# Editing a minibinder against a pyruvate carboxyltransferase domain

The target is a bacterial pyruvate carboxyltransferase domain-containing protein.

Target sequence: MNLPKKVTIVEVGPRDGFQNERQFIPTEKKIEIVNALARAGLMNIQVSSVVHPKAVPQLADADEVMAKIDRLPGVSYRLLAPNMKGVQRALALKPDKINLMMSVTESHNRSNANRSIEESLKEFETLVPMILEKGIAVSGGMACGFGCPFEGKVAVAQLERVADRYVAIGIKGVGLADTVGFASPKQVYDTVAHLLDKYPDVQWLLHLHNHRDLALANILAAMQAGITQFDAAIGGLGGCPYAPNAAGNVATEDLVNMLAEMGIETGVDLDALLQVAEMVRQVIPHPLNSALLKAGKPWILAKAPDCQTKIG

Starting binder sequence: MLPDFPEELRAEIAMDILTNFLMVQGDEGPSAELLDAVADEATKFDSEEVKRQARQKVEDFLA

Modelled complex:
Amino acid sequence: MNLPKKVTIVEVGPRDGFQNERQFIPTEKKIEIVNALARAGLMNIQVSSVVHPKAVPQLADADEVMAKIDRLPGVSYRLLAPNMKGVQRALALKPDKINLMMSVTESHNRSNANRSIEESLKEFETLVPMILEKGIAVSGGMACGFGCPFEGKVAVAQLERVADRYVAIGIKGVGLADTVGFASPKQVYDTVAHLLDKYPDVQWLLHLHNHRDLALANILAAMQAGITQFDAAIGGLGGCPYAPNAAGNVATEDLVNMLAEMGIETGVDLDALLQVAEMVRQVIPHPLNSALLKAGKPWILAKAPDCQTKIG
Amino acid sequence: MLPDFPEELRAEIAMDILTNFLMVQGDEGPSAELLDAVADEATKFDSEEVKRQARQKVEDFLA
Repeated sequence: MNLPKKVTIVEVGPRDGFQNERQFIPTEKKIEIVNALARAGLMNIQVSSVVHPKAVPQLADADEVMAKIDRLPGVSYRLLAPNMKGVQRALALKPDKINLMMSVTESHNRSNANRSIEESLKEFETLVPMILEKGIAVSGGMACGFGCPFEGKVAVAQLERVADRYVAIGIKGVGLADTVGFASPKQVYDTVAHLLDKYPDVQWLLHLHNHRDLALANILAAMQAGITQFDAAIGGLGGCPYAPNAAGNVATEDLVNMLAEMGIETGVDLDALLQVAEMVRQVIPHPLNSALLKAGKPWILAKAPDCQTKIG
Repeated sequence: MLPDFPEELRAEIAMDILTNFLMVQGDEGPSAELLDAVADEATKFDSEEVKRQARQKVEDFLA
């Protein structure tokens, strides 16, 4: 197998994982969880998003969370900002990175961002210099990177259209999202191998959803092609309350466990991470999708029972 | 495309459309009529419970 020595995990639980939870998670608990994630060795944390507070009430406390977390040295604390207003708020909070996001299909971008692809790209041409001038890093997300619920298959040319413009405006980190869990391992390998070859100076990250139980297989395929950065959510959060059987993000603890068993470094202390997952379980009013929380760590052994020959 | 999806995935997609539309609204946000139209269009193939929850989300946004 062609495997990297090290993988970077971006923890998206505090943003993507929490945002659709109907029960408000107390702000103090969010701060404790973010701090605990960093102490567990997660060096890249998407803390929140700066969006209209009534659109995502769960994340209305983004400013307070950013102000009160410990901000450990070497940890990148990131904010998602969908537009000019969000970026202006995010800049005041002085994150280490701002995540921008758009879709690679017109249908998805018009319905989800209320913009054509060209309109989003022109807005980003204004936003990116504003962010970089403040000394803050920027990434560009690409939703529907492996398929669109409205248009179906996505041609590589559609990815290149957005990627070319991202590079031209100075975005060096690009995230591909599997928005509705359409990705499969061969598709992932072929797509990212092409993009790595065409864009050698871009740092690619994959954001893979687990709707069809393929997220870890897709991560393996992506690593074999050369991808070394992935989003994950503590506890496997990020499902949809309106789709109770739908899986959310890949669980950070499941990914960390898989990589550790493969001898791939992450910098994450799995025991500490499982304590954070327990903190999350206590504030989330439903079962978590994490396989490791259900099964426990591997290699915990039981004593074999003493069997004796039946007397008689 | 949406009517061909399993019921739960359609609901997820519909509610994501509404949430993402709301997330990008400015200070002079859209009219209540526009928000209701967006919610109705996003959920037109979904159950009455999902439609009710979409309408509730619009009401909470406007409150």

All structures and binding outcomes here are computational predictions, and none has been measured.

## Helix 1 and the binder's C-terminal helix

The first mutant combines L9V and L62Q, and it ranks lower than the starting design, which serves as the reference. Both leucines sit at the margin of the interface: L9, in helix 1, grazes target H211 and R212, while L62, in helix 3, grazes target K54. The mutant cannot be placed reliably on the target, and such light contacts do not reveal which edit is responsible.

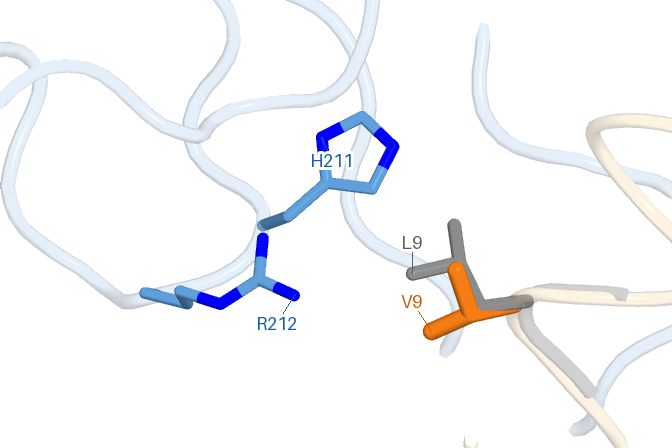
L9V beside target H211 and R212, with the old side chain in gray, the new one in orange and target residues in blue. The close-ups each come from a single predicted structure, whose polar contacts are dashed; a bond that most other predictions lack is treated as absent in the text.

With M15F, I17E and K57E together, predicted affinity decreases sharply. In the reference, M15 rests against target Y242, I17 lies against target S111 and F150, and K57 in helix 3 hydrogen-bonds to the backbone of target A55. The mutant has no dependable binding geometry. A bulkier ring, a charge beside an aromatic surface or the loss of lysine's hydrogen-bond donor could each contribute.

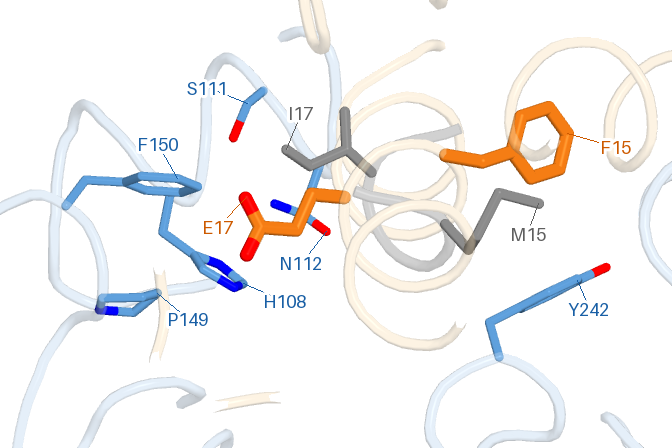
I17E and M15F laid onto the earlier design's pose, near target S111, N112, F150 and Y242.

L62D alone also ranks lower, and its position on the target is uncertain. Losing a faint contact with target K54 hardly explains this. Aspartate is a poor helix former, so it may unsettle the end of helix 3, where neighboring F61 meets target H52, K54 and A55.

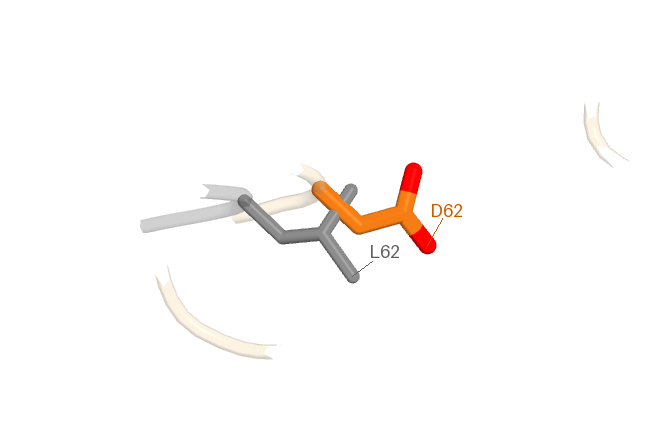
L62D, with no target residue close enough to be drawn.

## Helix 1 along target residues 111 to 115

The single edit I17Q increases predicted affinity. Glutamine keeps the contact with target S111 and gives up the one isoleucine makes with F150. An uncharged amide may suit the polar patch around target S111 and N112 better than a branched hydrocarbon, although no new hydrogen bond appears. This mutant becomes the reference.

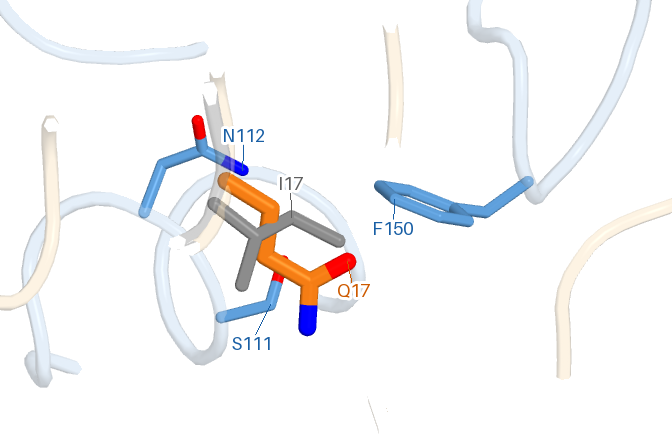
I17Q near target S111, N112 and F150.

Adding E8P, V24I and Q25N gives a mutant that ranks higher. N25 hydrogen-bonds to target R115 and the backbone of A113, whereas the longer Q25 only brushes target H52 and N114. I24 keeps the backbone hydrogen bond to target N83 and the contact with A113, but leaves P82. Proline, near the start of helix 1, merely skims target A243, giving up the packing of E8 against target residues 243 to 245 and its hydrogen bonds to N245.

Elsewhere, binder F5, I13 and M23 lose contacts with target P149, V180 and the H52 backbone, respectively. The bonds from N25 plausibly outweigh these losses, but no edit is tested alone. All three carry forward into the new reference.

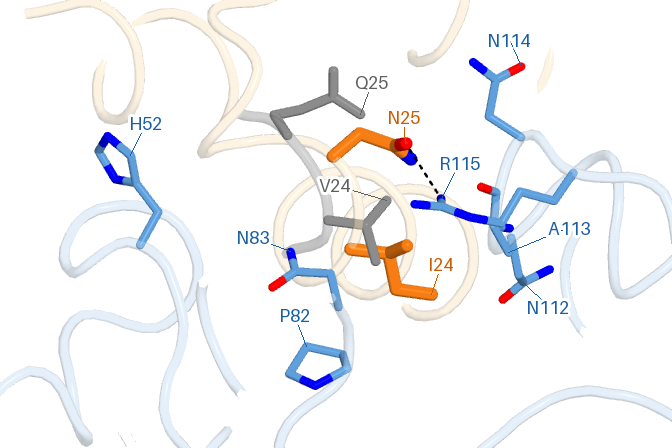
V24I and Q25N among target P82, N83, A113, N114 and R115.

D16V leaves the ranking essentially unchanged, so the reference stays. D16 lies at the fringe of target N20 and N112, and valine just reaches N112, while binder F5 regains target P149. With so little contact, the charge at position 16 seems to matter little.

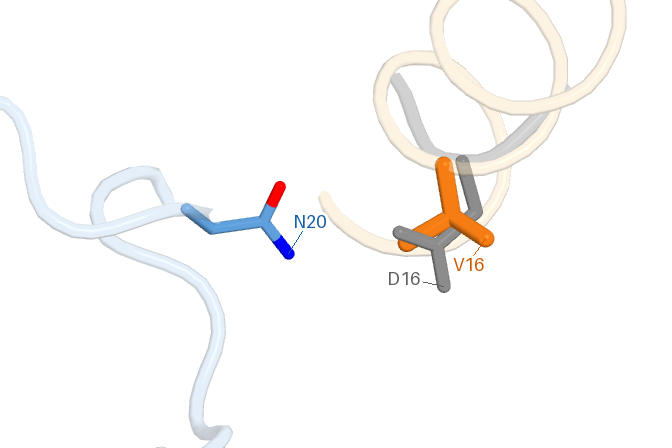
D16V near target N20.

Pairing L9D with Q17L decreases predicted affinity. D9 forms a salt bridge with target R212, where leucine only grazes V180, H211 and R212. L17 meets target S111 and N112 just as glutamine does. The result fits a preference for an amide at position 17, but placing aspartate within a helix could also be costly. A new salt bridge does not guarantee a higher rank.

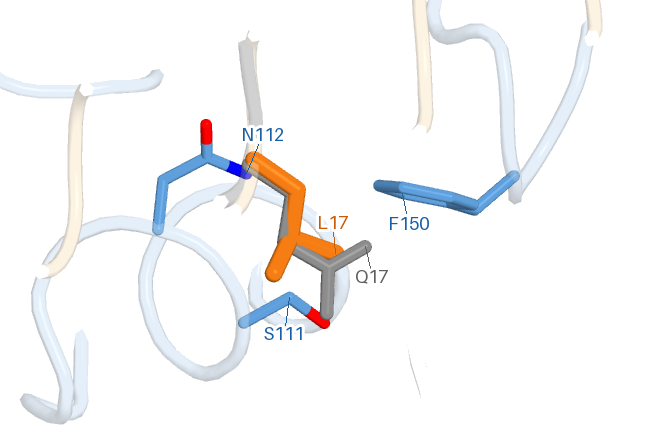
Q17L beside target S111, N112 and F150.

T19D with D27E ranks about level with the reference and is not kept. E27, at the end of helix 1, retains the contacts of aspartate with target H52 and K85, adds a backbone hydrogen bond to K85 and reaches R89 for a salt bridge. Position 19 stays peripheral, its light contacts shifting from target N20, A55 and V56 to N20 and Y242. Binder F5 and I13 recover target P149 and V180, while binder Q53 loses its hydrogen bond to target R22. The gains and costs may cancel.

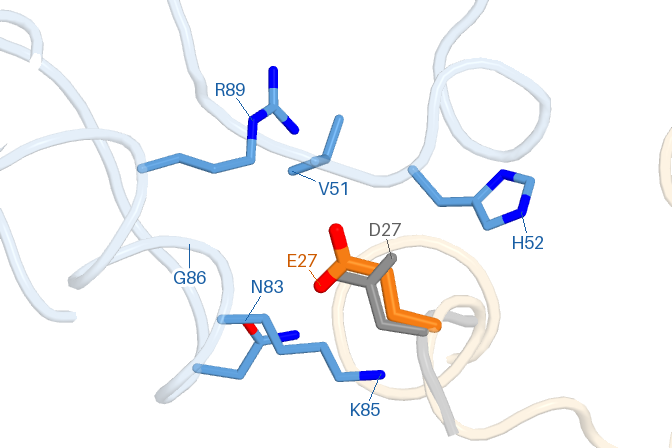
D27E near target H52, K85 and R89.

## Helix 1 from target H211 and Y242 to N112

The mutant carrying E12Q, N20S and F21V ranks lower, even though these helix 1 positions keep their hydrogen bonds. Q12 still bonds to target H211 and touches C240, but packs less against the histidine. S20 still bonds to target N112. V21 keeps the backbone bond to N112 and leans against that residue, losing the phenylalanine's contact with N114.

Elsewhere, binder I13 leaves target F150, while binder M1 and L2 settle against it and F5 regains target P149. The smaller side chains at 20 and 21 may fill the interface less well, though neither is tested separately.

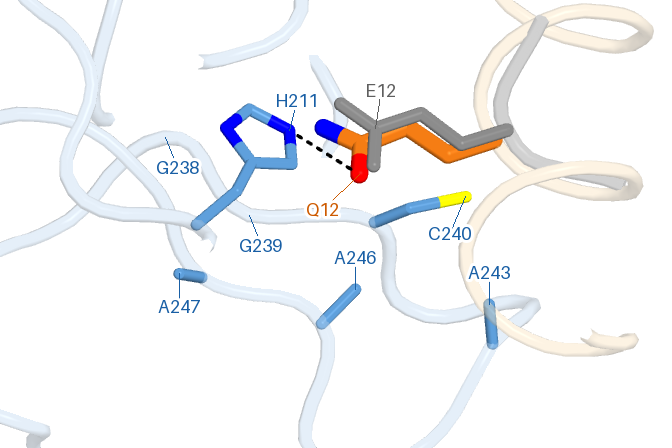
E12Q near target H211, C240 and A243.

Predicted affinity also decreases with M15K. Lysine still lies against target Y242, but binder Q53 loses its hydrogen bond to target R22. The flexible, uncharged methionine probably makes a better partner for the tyrosine ring, since lysine brings a charge that needs to stay hydrated.

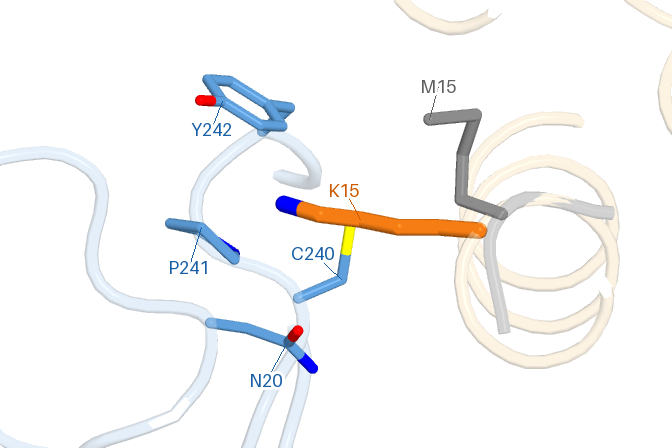
M15K near target N20, C240, P241 and Y242.

## Positions 24 and 12, and the binder's loops

Together, I24V and D46T raise predicted affinity. Valine, the starting residue at 24, makes the same backbone hydrogen bond to target N83 and the same contact with A113 as isoleucine. Position 46 lies in a loop and has no persistent target contact before or after. Binder F5 regains target P149, but that also happens in mutants that rank no higher, so the contacts leave the gain unexplained. Both edits enter the reference.

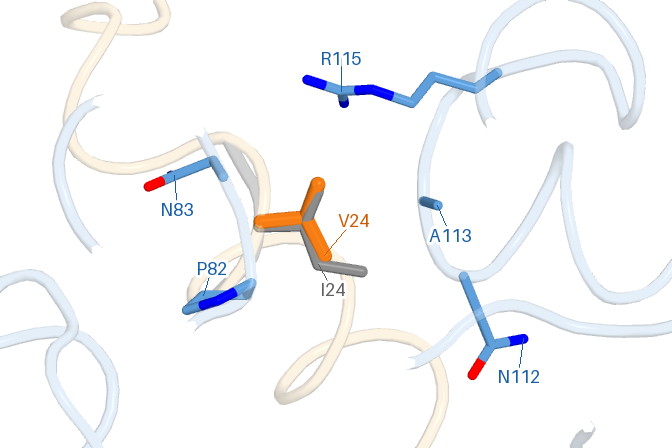
I24V near target P82, N83 and A113.

E12Q on its own makes no appreciable difference to the ranking, and the reference keeps glutamate. Glutamine preserves the hydrogen bond to target H211 and the contact with C240, with less packing against H211. A negative charge therefore seems dispensable here. This also points toward N20S or F21V as the source of the earlier decrease, although the reference has changed since then.

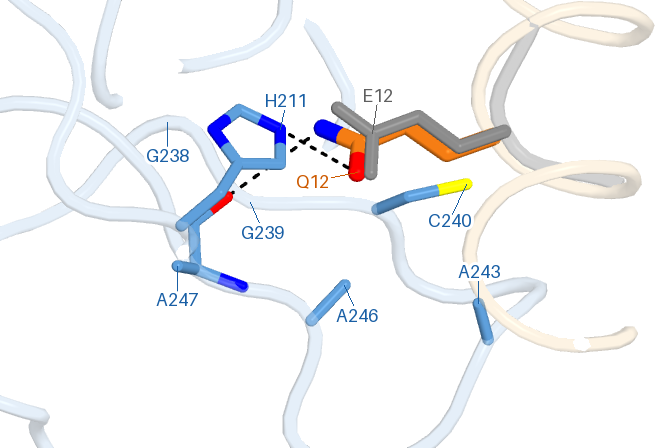
E12Q beside target H211 and C240.

With V24A, predicted affinity holds steady, and valine is retained. Alanine still touches target A113, and the hydrogen bond to target N83 survives because it uses the binder's backbone. A methyl group appears to be enough at this site.

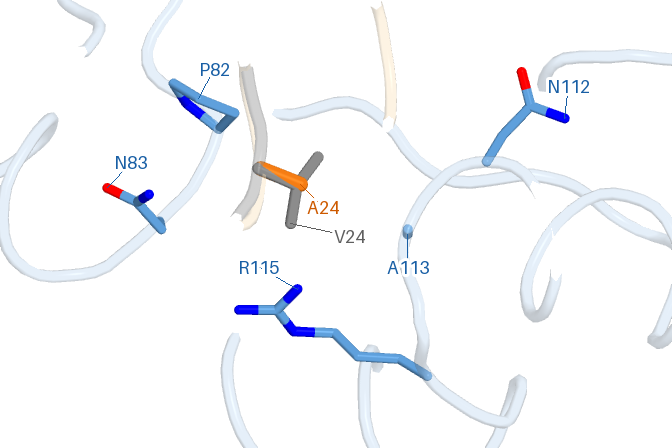
V24A near target P82, N83 and A113.

V24E at the same position ranks lower. Glutamate keeps the N83 bond and the A113 contact and also reaches target P82, while binder M1 picks up target F150. However, neighboring N25 loses its hydrogen bond to target R115. A long, charged side chain may fit poorly between proline and alanine, and may disturb that neighboring bond.

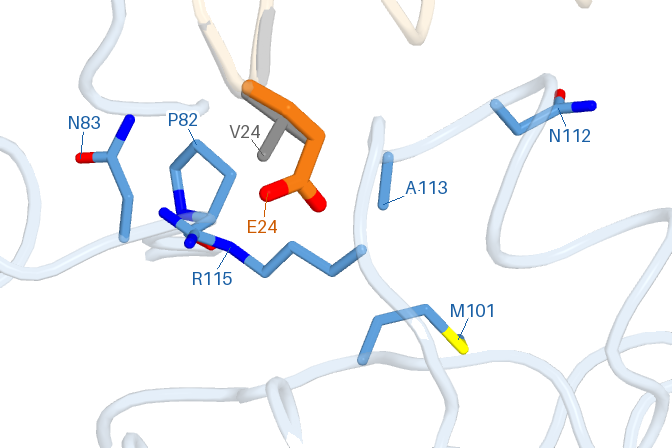
V24E among target P82, N83, M101, A113 and R115.

P3Y ranks much the same as the reference and is not adopted. Neither proline nor tyrosine makes lasting target contact from this spot in the N-terminal loop, so the added ring apparently has nothing to engage.

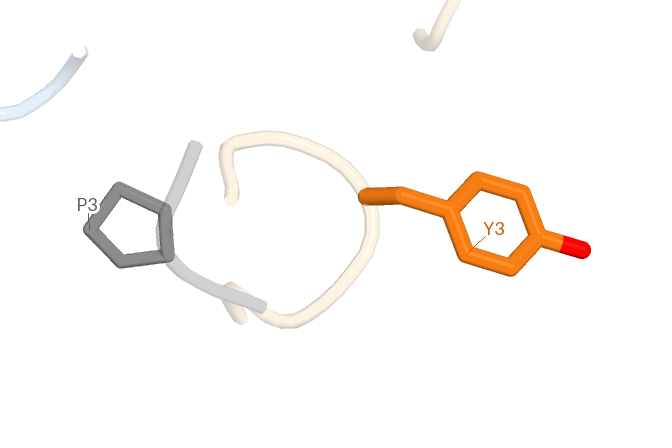
P3Y, with the old binder laid onto the new pose and no target residue close enough to be drawn.

Combining P3F, E12F and K57E produces a mutant that ranks far lower, with no reliable placement on the target. In the reference, P3 has no stable contact, K57 now only brushes target A55, and E12 hydrogen-bonds to target H211 beside C240. Phenylalanine cannot make that bond and may crowd the site. Yet K57E appears in both mutants with a steep decrease, so the charge reversal is also suspect.

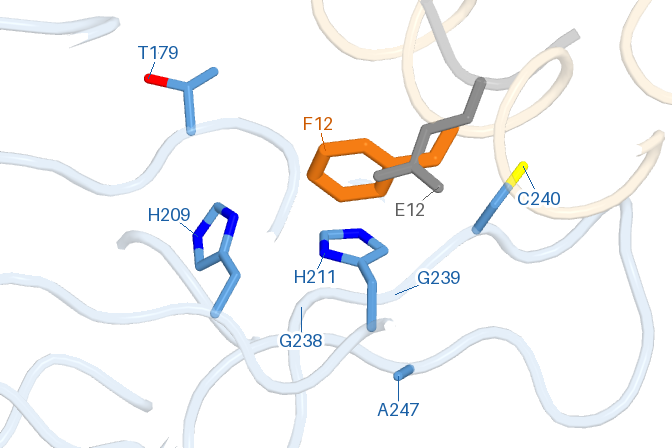
E12F among target T179, H209, H211 and C240.

## What the target favors

The best design is the reference established by I24V and D46T. It differs from the start by E8P, I17Q, Q25N and D46T, ranks far higher and has a confidently predicted interface.

Final binder sequence: MLPDFPEPLRAEIAMDQLTNFLMVNGDEGPSAELLDAVADEATKFTSEEVKRQARQKVEDFLA

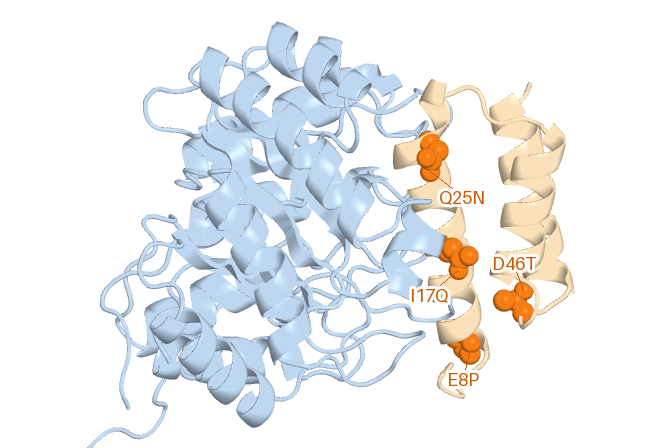
The final complex, with the target in pale blue, the binder in pale orange and side chains that differ from the start as orange spheres.

The predictions favor a helix 1 that offers uncharged polar groups to target residues 111 to 115. Glutamine at binder position 17 lies against S111 and N112, and I17Q is the only edit shown to raise the rank by itself. Binder N20 and the F21 backbone hydrogen-bond to target N112, and N25 bonds to target A113 and R115. Position 12 suits a hydrogen-bonding partner for target H211, either glutamate or glutamine. Position 24 suits a small nonpolar residue such as valine or alanine.

Nonpolar side chains carry much of the remaining modelled interface. Binder L2, F5 and I13 cover the patch formed by target P149, F150 and F182, and M15 meets target Y242. Binder L22, M23 and F61 cover target residues between V51 and V56. Positions 3 and 16 tolerate the substitutions tried alone, without benefit.

The predictions disfavor lysine at 15, glutamate at 24 and aspartate at 62. K57E, E12F, I17E and shrinking positions 20 and 21 also call for caution, though each is seen only alongside other edits.